# Designing a minibinder for ribosomal protein uS10c

The target is small ribosomal subunit protein uS10c.

Target sequence: MKIRLQIKAYDYRLMNQVCDKICSIVTLTNANLKGPVPLPTRRKIYCVLRSPHVNKDAREHFEIKTYKRLIDIQNSSLQTIDSLKQLNLPAGIDLCVNFI

Starting binder: SFEEDARIFILAMDIAIQTAKKMVKFLGGEKKLEKALKKFEKKKRKYERKFERRMRRGGVSEKDKKKLRKMMKKVLKAAKKYEKALDEIMARQ

Backbone model:
Amino acid sequence: MKIRLQIKAYDYRLMNQVCDKICSIVTLTNANLKGPVPLPTRRKIYCVLRSPHVNKDAREHFEIKTYKRLIDIQNSSLQTIDSLKQLNLPAGIDLCVNFI
Amino acid sequence: SFEEDARIFILAMDIAIQTAKKMVKFLGGEKKLEKALKKFEKKKRKYERKFERRMRRGGVSEKDKKKLRKMMKKVLKAAKKYEKALDEIMARQ
């Protein structure tokens, strides 16, 4: 059974830690791994004008980065998925699971 | 086998829901995202309960397999709606 994981995060270092943990588990359970492949990330959130009646641009411009990576797991087993479930992922990570 | 694939599916959806719960808590105050997660979890639990009930009764018939595959698609659709809602938040502004 082939599984595609799409990992989304707000923190680059957190993303790397999670990807490393997932790759380690997949390798240890003898499943085949493809990736991680970086996907296009969103950069820059433009300033938002709040009031249509008064002040221009009361908010400072700031950048929020989101990171996305893709990992395909081929030949996944119940052991592989159970081991991934036991992995305690930190807050600020999203794991989107697709089946191919 | 169908039964093994169903257990893999259930565990994979558990992982997705567990991480989604932490993400919803991390973001805080995102009512649309919370609603999408509740719907996703509800459909996954419905699938899991039906599968486990049939396994307890000695197995999953071909009629049950067809119904469970249909329910699986509904779970995945709900998961996709959650992910789309999250993408909108991450792309906000």

All structures and outcomes here are computed predictions, not laboratory measurements.

## Round 1

The swaps are A16I, M23K and E83P. In the binder's first helix, Ala16 grazes the target's Leu95 and Val97, and Met23 rests against its Tyr10 and Gly92 to Asp94. In the third helix, Glu83 pairs with target Lys8.

Would this variant be predicted to bind less well than the starting design? Yes, far less well, with no reliable docking. Proline tends to break helices and lysine is costly to bury, so either could be responsible.

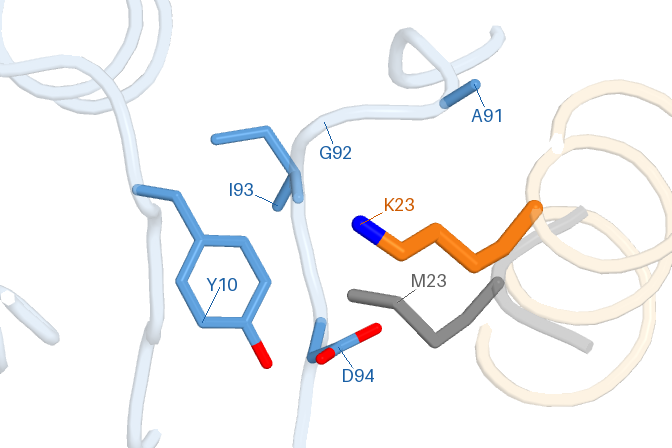
M23K near target Tyr10 and Ala91 to Asp94, with the old side chain gray, the new one orange and the target's residues blue. These views use one predicted model apiece and draw its polar contacts as dashes; some don't hold up in repeat predictions, and the text doesn't count them.

## Round 2

The starting design, still the incumbent, receives D14A and Y82H. Binder Asp14 forms a salt bridge with target Lys85, while Tyr82 only brushes target Asp94.

Is predicted binding stronger or weaker? Much weaker, and the binder cannot be placed with confidence. Alanine cannot form the salt bridge, which may explain part of the loss.

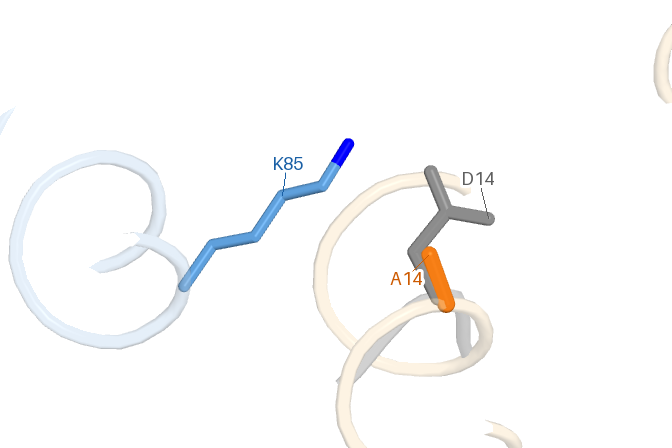
D14A beside target Lys85, with the variant laid onto the earlier design's pose.

## Round 3

Next come I15V, F26Q and D87N. Binder Ile15 lies against target Leu84 and Lys85, Phe26 covers target Tyr10, Ala91 and Gly92, and Asp87 bridges target Lys8 and Lys68.

Would these swaps disrupt modelled binding? Yes, severely, leaving no trustworthy arrangement. Each removes nonpolar surface or charge from an existing contact, and the losses plausibly add up.

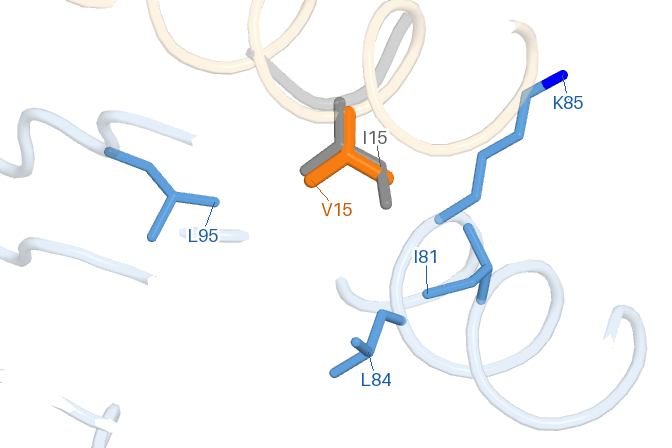
I15V among target Ile81, Leu84, Lys85 and Leu95.

## Round 4

D5N, M13D and M23V all change the first helix. Asp5 touches target Met1, Met13 meets target Val97 and Phe99, and Met23 spans target Tyr10 and Gly92 to Asp94.

Should this combination be avoided? Yes, predicted binding plunges and no dependable complex emerges. Aspartate is probably a poor neighbor for the greasy target residues, and valine lacks methionine's reach.

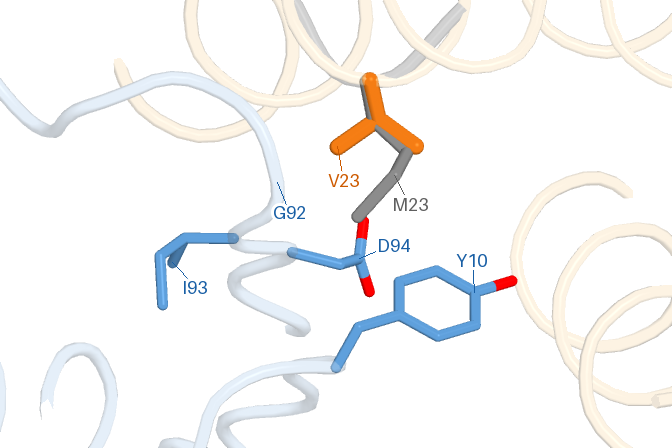
M23V near target Tyr10 and Gly92 to Asp94, with the variant laid onto the earlier design's pose.

## Round 5

This round combines D14E, A91W and Q93I. Binder Asp14 pairs with target Lys85. Near the binder's end, Ala91 touches target Arg42 and Gln93 skims target Tyr46.

Does the trio improve predicted binding? No, it makes it worse. Glu14 keeps the salt bridge, Trp91 still meets Arg42, and Ile93's backbone hydrogen-bonds to Tyr46. However, binder Asp87 loses target Lys68 and Met23 loses target Tyr10, perhaps because the bulkier end sits differently.

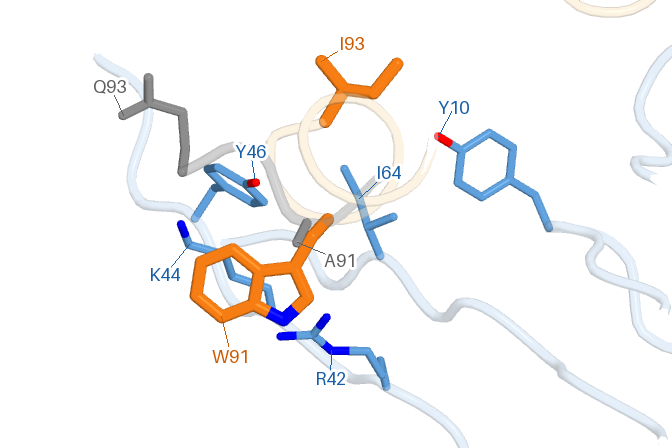
Q93I and A91W near target Arg42, Lys44 and Tyr46, with the old binder laid onto the new pose.

## Round 6

The swaps are D5E, T19S and Y82K. Binder Asp5 touches target Met1, Thr19 leans on target Leu89 and Leu95, and Tyr82 hardly reaches target Asp94.

Would this variant be expected to bind less well than the incumbent? No, better, and it becomes the new incumbent. Glu5 keeps the Met1 contact, Ser19 hydrogen-bonds to Leu95's backbone, and Lys82 forms a salt bridge with Asp94. The new polar links are likely reasons, though their shares cannot be separated.

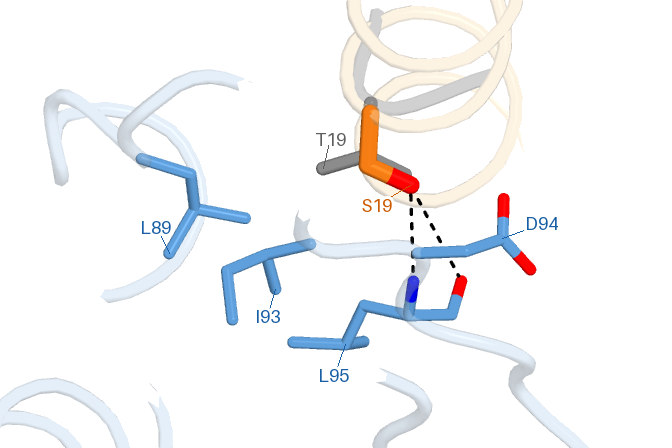
T19S beside target Leu89, Ile93, Asp94 and Leu95.

## Round 7

I15F and A91Y add aromatic rings. Binder Ile15 nestles among target Leu84, Lys85 and Leu95, while binder Ala91 now has no lasting contact.

Is computed binding stronger or weaker? Weaker. Phe15 adds target Leu89 and Tyr91 reaches target Arg42 and Thr66, but binder Ser19 leaves target Asp94 and Asp87 loses target Lys68. The rings may gain their contacts by nudging more useful ones apart.

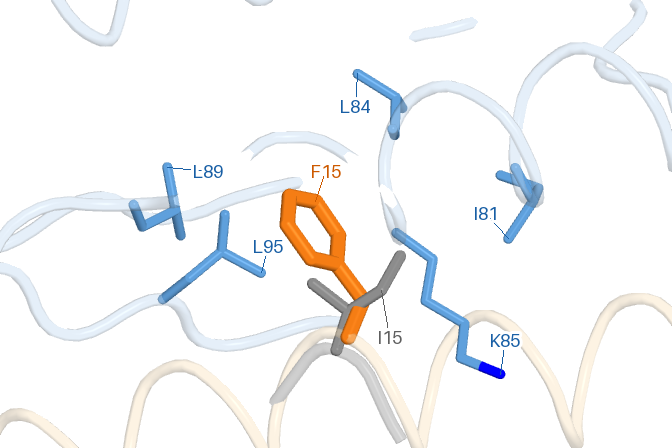
I15F among target Ile81, Leu84, Lys85, Leu89 and Leu95.

## Round 8

E4H and R92W sit at opposite ends of the binder. Glu4 lies against target Leu78, and Arg92 grazes target Tyr46.

Would they disrupt predicted binding? Yes, it falls. His4 retains Leu78 and Trp92's backbone bonds to target Lys44. Meanwhile, binder Ile8, Leu11 and Met23 each lose a contact while others appear, a reshuffle that offers no clear cause.

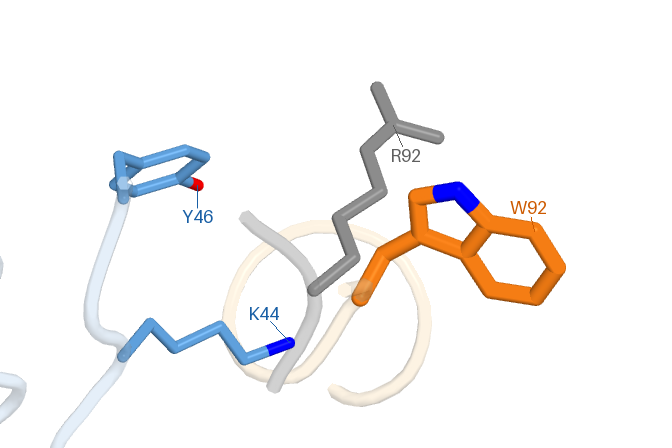
R92W near target Lys44 and Tyr46.

## Round 9

Here F26Q is paired with I89Y. Binder Phe26 covers the target's loop at Ala91 and Gly92, and Ile89 just brushes target Tyr10.

Should this pair be avoided? Yes, predicted binding drops sharply. Gln26 hydrogen-bonds to Gly92's backbone, Tyr89 finds no stable partner, and binder Leu27 loses Tyr10. A polar bond seems a poor substitute for a broad ring over this loop.

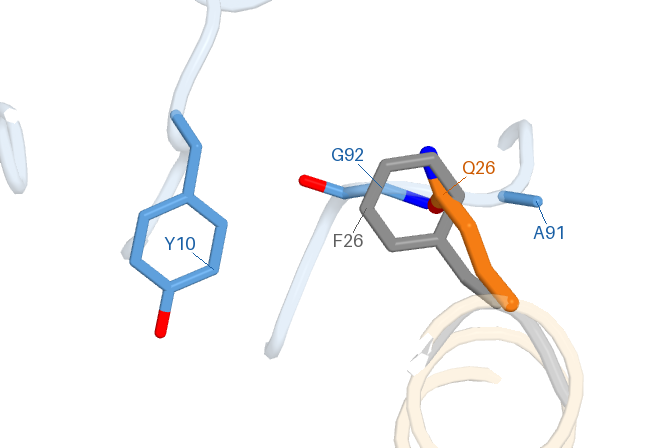
F26Q beside target Tyr10, Ala91 and Gly92.

## Round 10

S19T and D87E each add a single carbon. Binder Ser19 touches target Asp94 and bonds to target Leu95's backbone, while Asp87 bridges target Lys8 and Lys68.

Do they improve modelled binding? No, they make it far worse. Thr19 meets target Leu89 but lacks the backbone bond, and Glu87 trades Lys68 for target Arg42. Binder Glu83 and Met90 also let go of Lys8. Side-chain size appears to matter even when the chemistry is conserved.

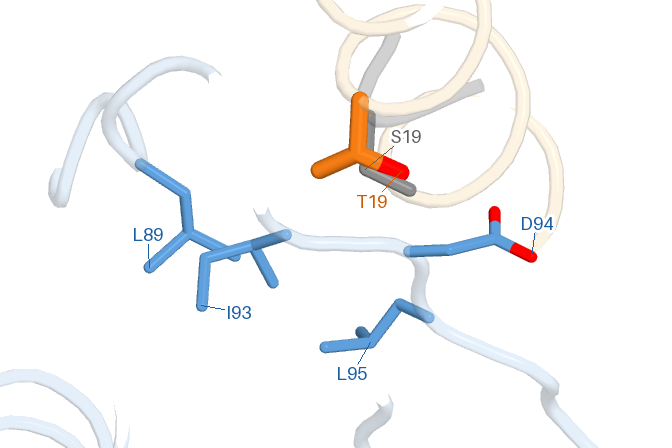
S19T beside target Leu89, Ile93, Asp94 and Leu95.

## Round 11

I8L and F9L change neighbors in the first helix. Ile8 fits against target Met1, Ser77 and Leu78, and Phe9 meets target Phe99.

Would this variant be predicted to bind less well than the incumbent? Yes, far less well, with no credible binding position. Both sites remain hydrophobic, which suggests that this patch needs a particular shape at one or both.

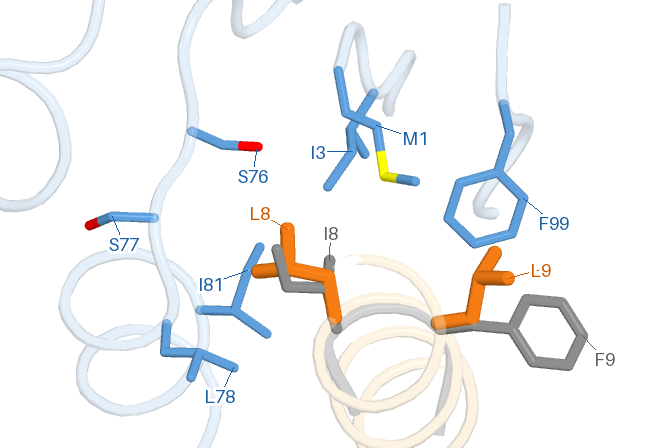
I8L and F9L near target Met1, Ser77, Leu78 and Phe99.

## Round 12

The swaps are L11F, L76Q and R92H. Binder Leu11 lies along the target's helix at Ile81, Asp82 and Lys85. Leu76 skims target Phe99, and Arg92 skims target Tyr46.

Is expected binding stronger or weaker? Much weaker. Phe11 keeps Ile81 but exchanges the other two for target Leu78, Gln76 stays marginal, and His92's backbone bonds to target Lys44. The ring may fit the helix poorly, but the contacts hardly explain so large a fall.

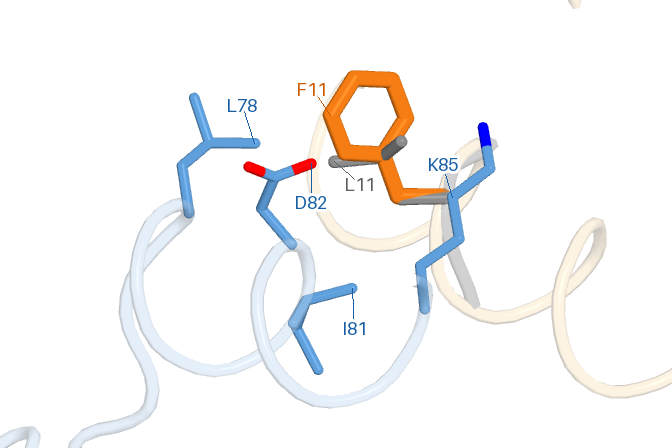
L11F against target Leu78, Ile81, Asp82 and Lys85.

## Round 13

Next are I15T and F26L. Binder Ile15 contacts target Leu84, Lys85 and Leu95, and Phe26 lies over target Ala91 and Gly92.

Would they disrupt predicted binding? Yes, badly. Thr15 keeps only Lys85, and Leu26 scarcely reaches the loop. The smaller side chains probably leave nonpolar surface uncovered.

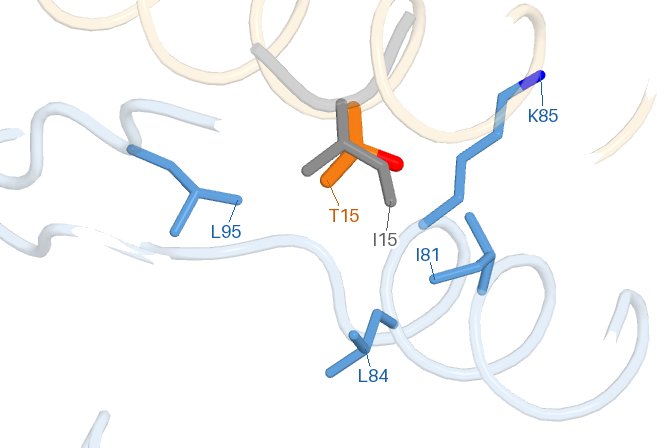
I15T among target Ile81, Leu84, Lys85 and Leu95.

## Round 14

K82R and R92E alter the third helix. Binder Lys82 pairs with target Asp94, while Arg92 only grazes target Tyr46.

Should these swaps be avoided? Not necessarily, since predicted binding is about the same, though the incumbent stays. Arg82 preserves the salt bridge and Glu92 has no regular partner. Either positive side chain seems to serve at 82, and position 92 apparently tolerates a charge reversal.

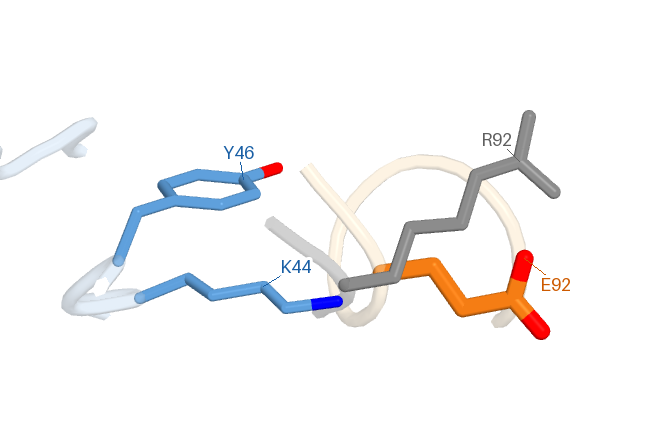
R92E near target Lys44 and Tyr46.

## Round 15

A79Q and E83S also change the third helix. Binder Ala79 has no lasting contact, while Glu83 pairs with target Lys8 and touches target Cys96.

Do they improve predicted binding? Yes, and the variant takes over as incumbent. Gln79 lies against Cys96 and hydrogen-bonds to target Val97's backbone, while Ser83 bonds to Lys8 through both side chain and backbone. Binder Phe26 also regains target Tyr10. Together, these links to the target's strands appear to outweigh the lost salt bridge.

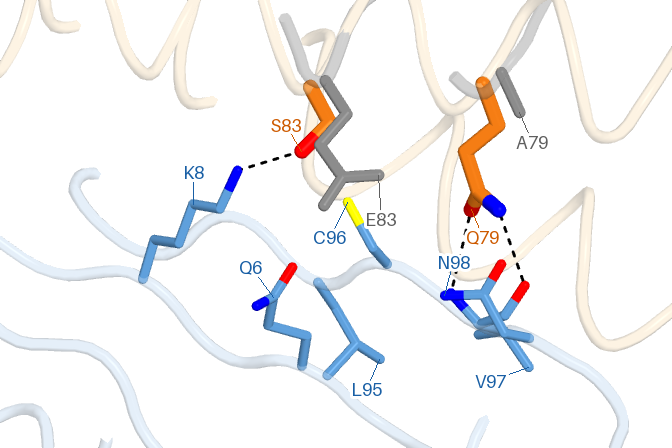
E83S and A79Q near target Lys8, Cys96 and Val97.

## Round 16

L11I, Q18E and L27W are spread along the first helix. Leu11 touches target Ile81, Gln18 brushes target Lys85, and Leu27 meets target Tyr10.

Would this variant be expected to bind less well than the incumbent? Yes. Ile11 adds Lys85 and Trp27 hydrogen-bonds to Tyr10, but Glu18 finds no partner. Binder Lys22's bond to target Asn88 and Ser83's backbone bond to target Lys8 disappear, possibly costing more than is gained.

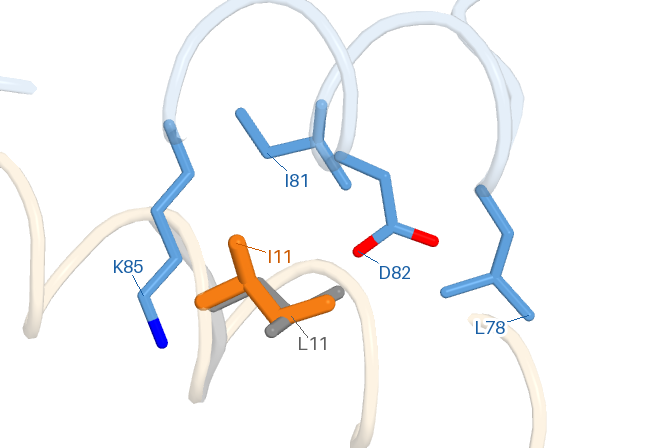
L11I against target Leu78, Ile81, Asp82 and Lys85.

## Round 17

This round brings K82Y, M90Q and Q93V. Binder Lys82 pairs with target Asp94, and Met90 rests on target Lys8, Ala9, Tyr10 and Thr66. Gln93 now bonds to target Tyr10 and Tyr46 and touches Ile64.

Is predicted binding stronger or weaker? Weaker. Tyr82 offers a hydrogen bond in place of the salt bridge, Gln90 merely grazes target Lys44, and Val93 has no steady partner. The binder's end has probably lost its grip.

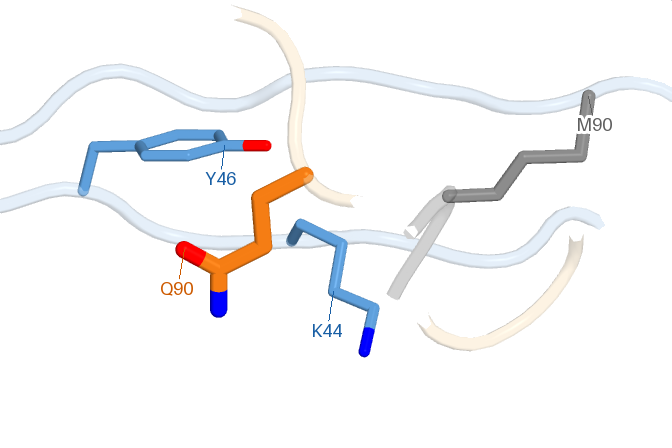
M90Q near target Lys44 and Tyr46, with the old binder laid onto the new pose.

## Round 18

The swaps are K22F and L76H. Binder Lys22 hydrogen-bonds to target Asn88 and the backbone of target Leu89, while Leu76 skims target Val97 to Phe99.

Would they disrupt modelled binding? Yes, greatly. Phe22 touches target Ala91 and His76 remains marginal. The binder shifts, and its Ile8 and Phe9 lose contacts. Lysine's hydrogen bonds, which phenylalanine cannot make, may have held the helix in register.

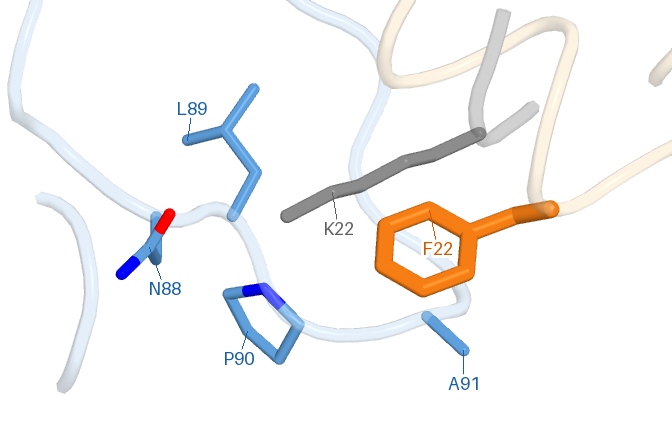
K22F beside target Asn88 to Ala91.

## Round 19

Here the binder receives L11V, M23Q and Q79V. Leu11 touches target Ile81, Met23 spans target Tyr10 and Gly92 to Asp94, and Gln79 bonds to target Val97's backbone.

Should this set be avoided? Yes, predicted binding drops steeply. Val11 keeps Ile81 and adds target Lys85. Gln23 bonds to target Ile93's backbone but gives up Tyr10 and Asp94, Val79 loses its backbone bond, and binder Ser19 switches from target Leu95 to Ile93. The losses along the target's strand are a likely cause.

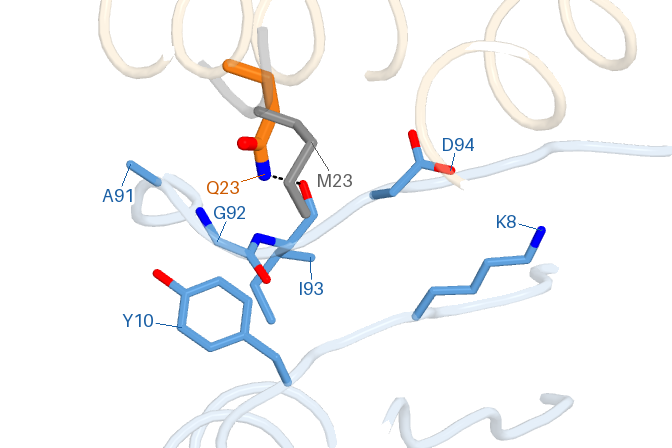
M23Q near target Tyr10 and Ala91 to Asp94.

## What the predictions favor

The best design comes from round 15 and carries D5E, T19S, A79Q, Y82K and E83S. It is predicted to bind better than the start, with a confidently modelled interface.

Final binder: SFEEEARIFILAMDIAIQSAKKMVKFLGGEKKLEKALKKFEKKKRKYERKFERRMRRGGVSEKDKKKLRKMMKKVLKAQKKKSKALDEIMARQ

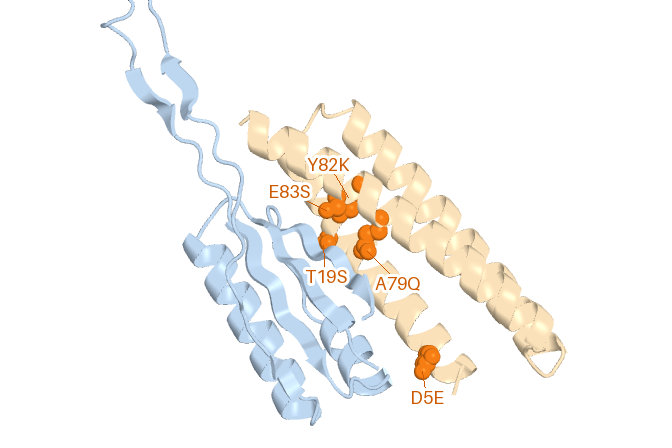
The final complex, with the target pale blue, the binder pale orange and the side chains that differ from the start as orange spheres.

Because swaps came in groups, preferences at single positions are inferences. On the binder's first helix, the predictions favor well-fitted nonpolar side chains: Ile8, Phe9, Leu11, Met13 and Ile15 against the target's helix and last strand, and Met23 and Phe26 around its Tyr10 and Gly92. Between them, they favor Asp14 for target Lys85, a small Ser19 for the backbone of target Leu95, and Lys22 for target Asn88 and Leu89.

On the third helix, they favor polar partners: Gln79 for the backbone of target Val97, lysine or arginine at 82 for target Asp94, Ser83 for target Lys8, and Asp87 for target Lys8 and Lys68. Met90 and Gln93 secure the binder's end near target Tyr10.

They disfavor shrinking the nonpolar anchors or making them polar, placing proline in a helix, and adding large rings merely to gain contact. Even conservative swaps deserve caution where a side chain already fits closely.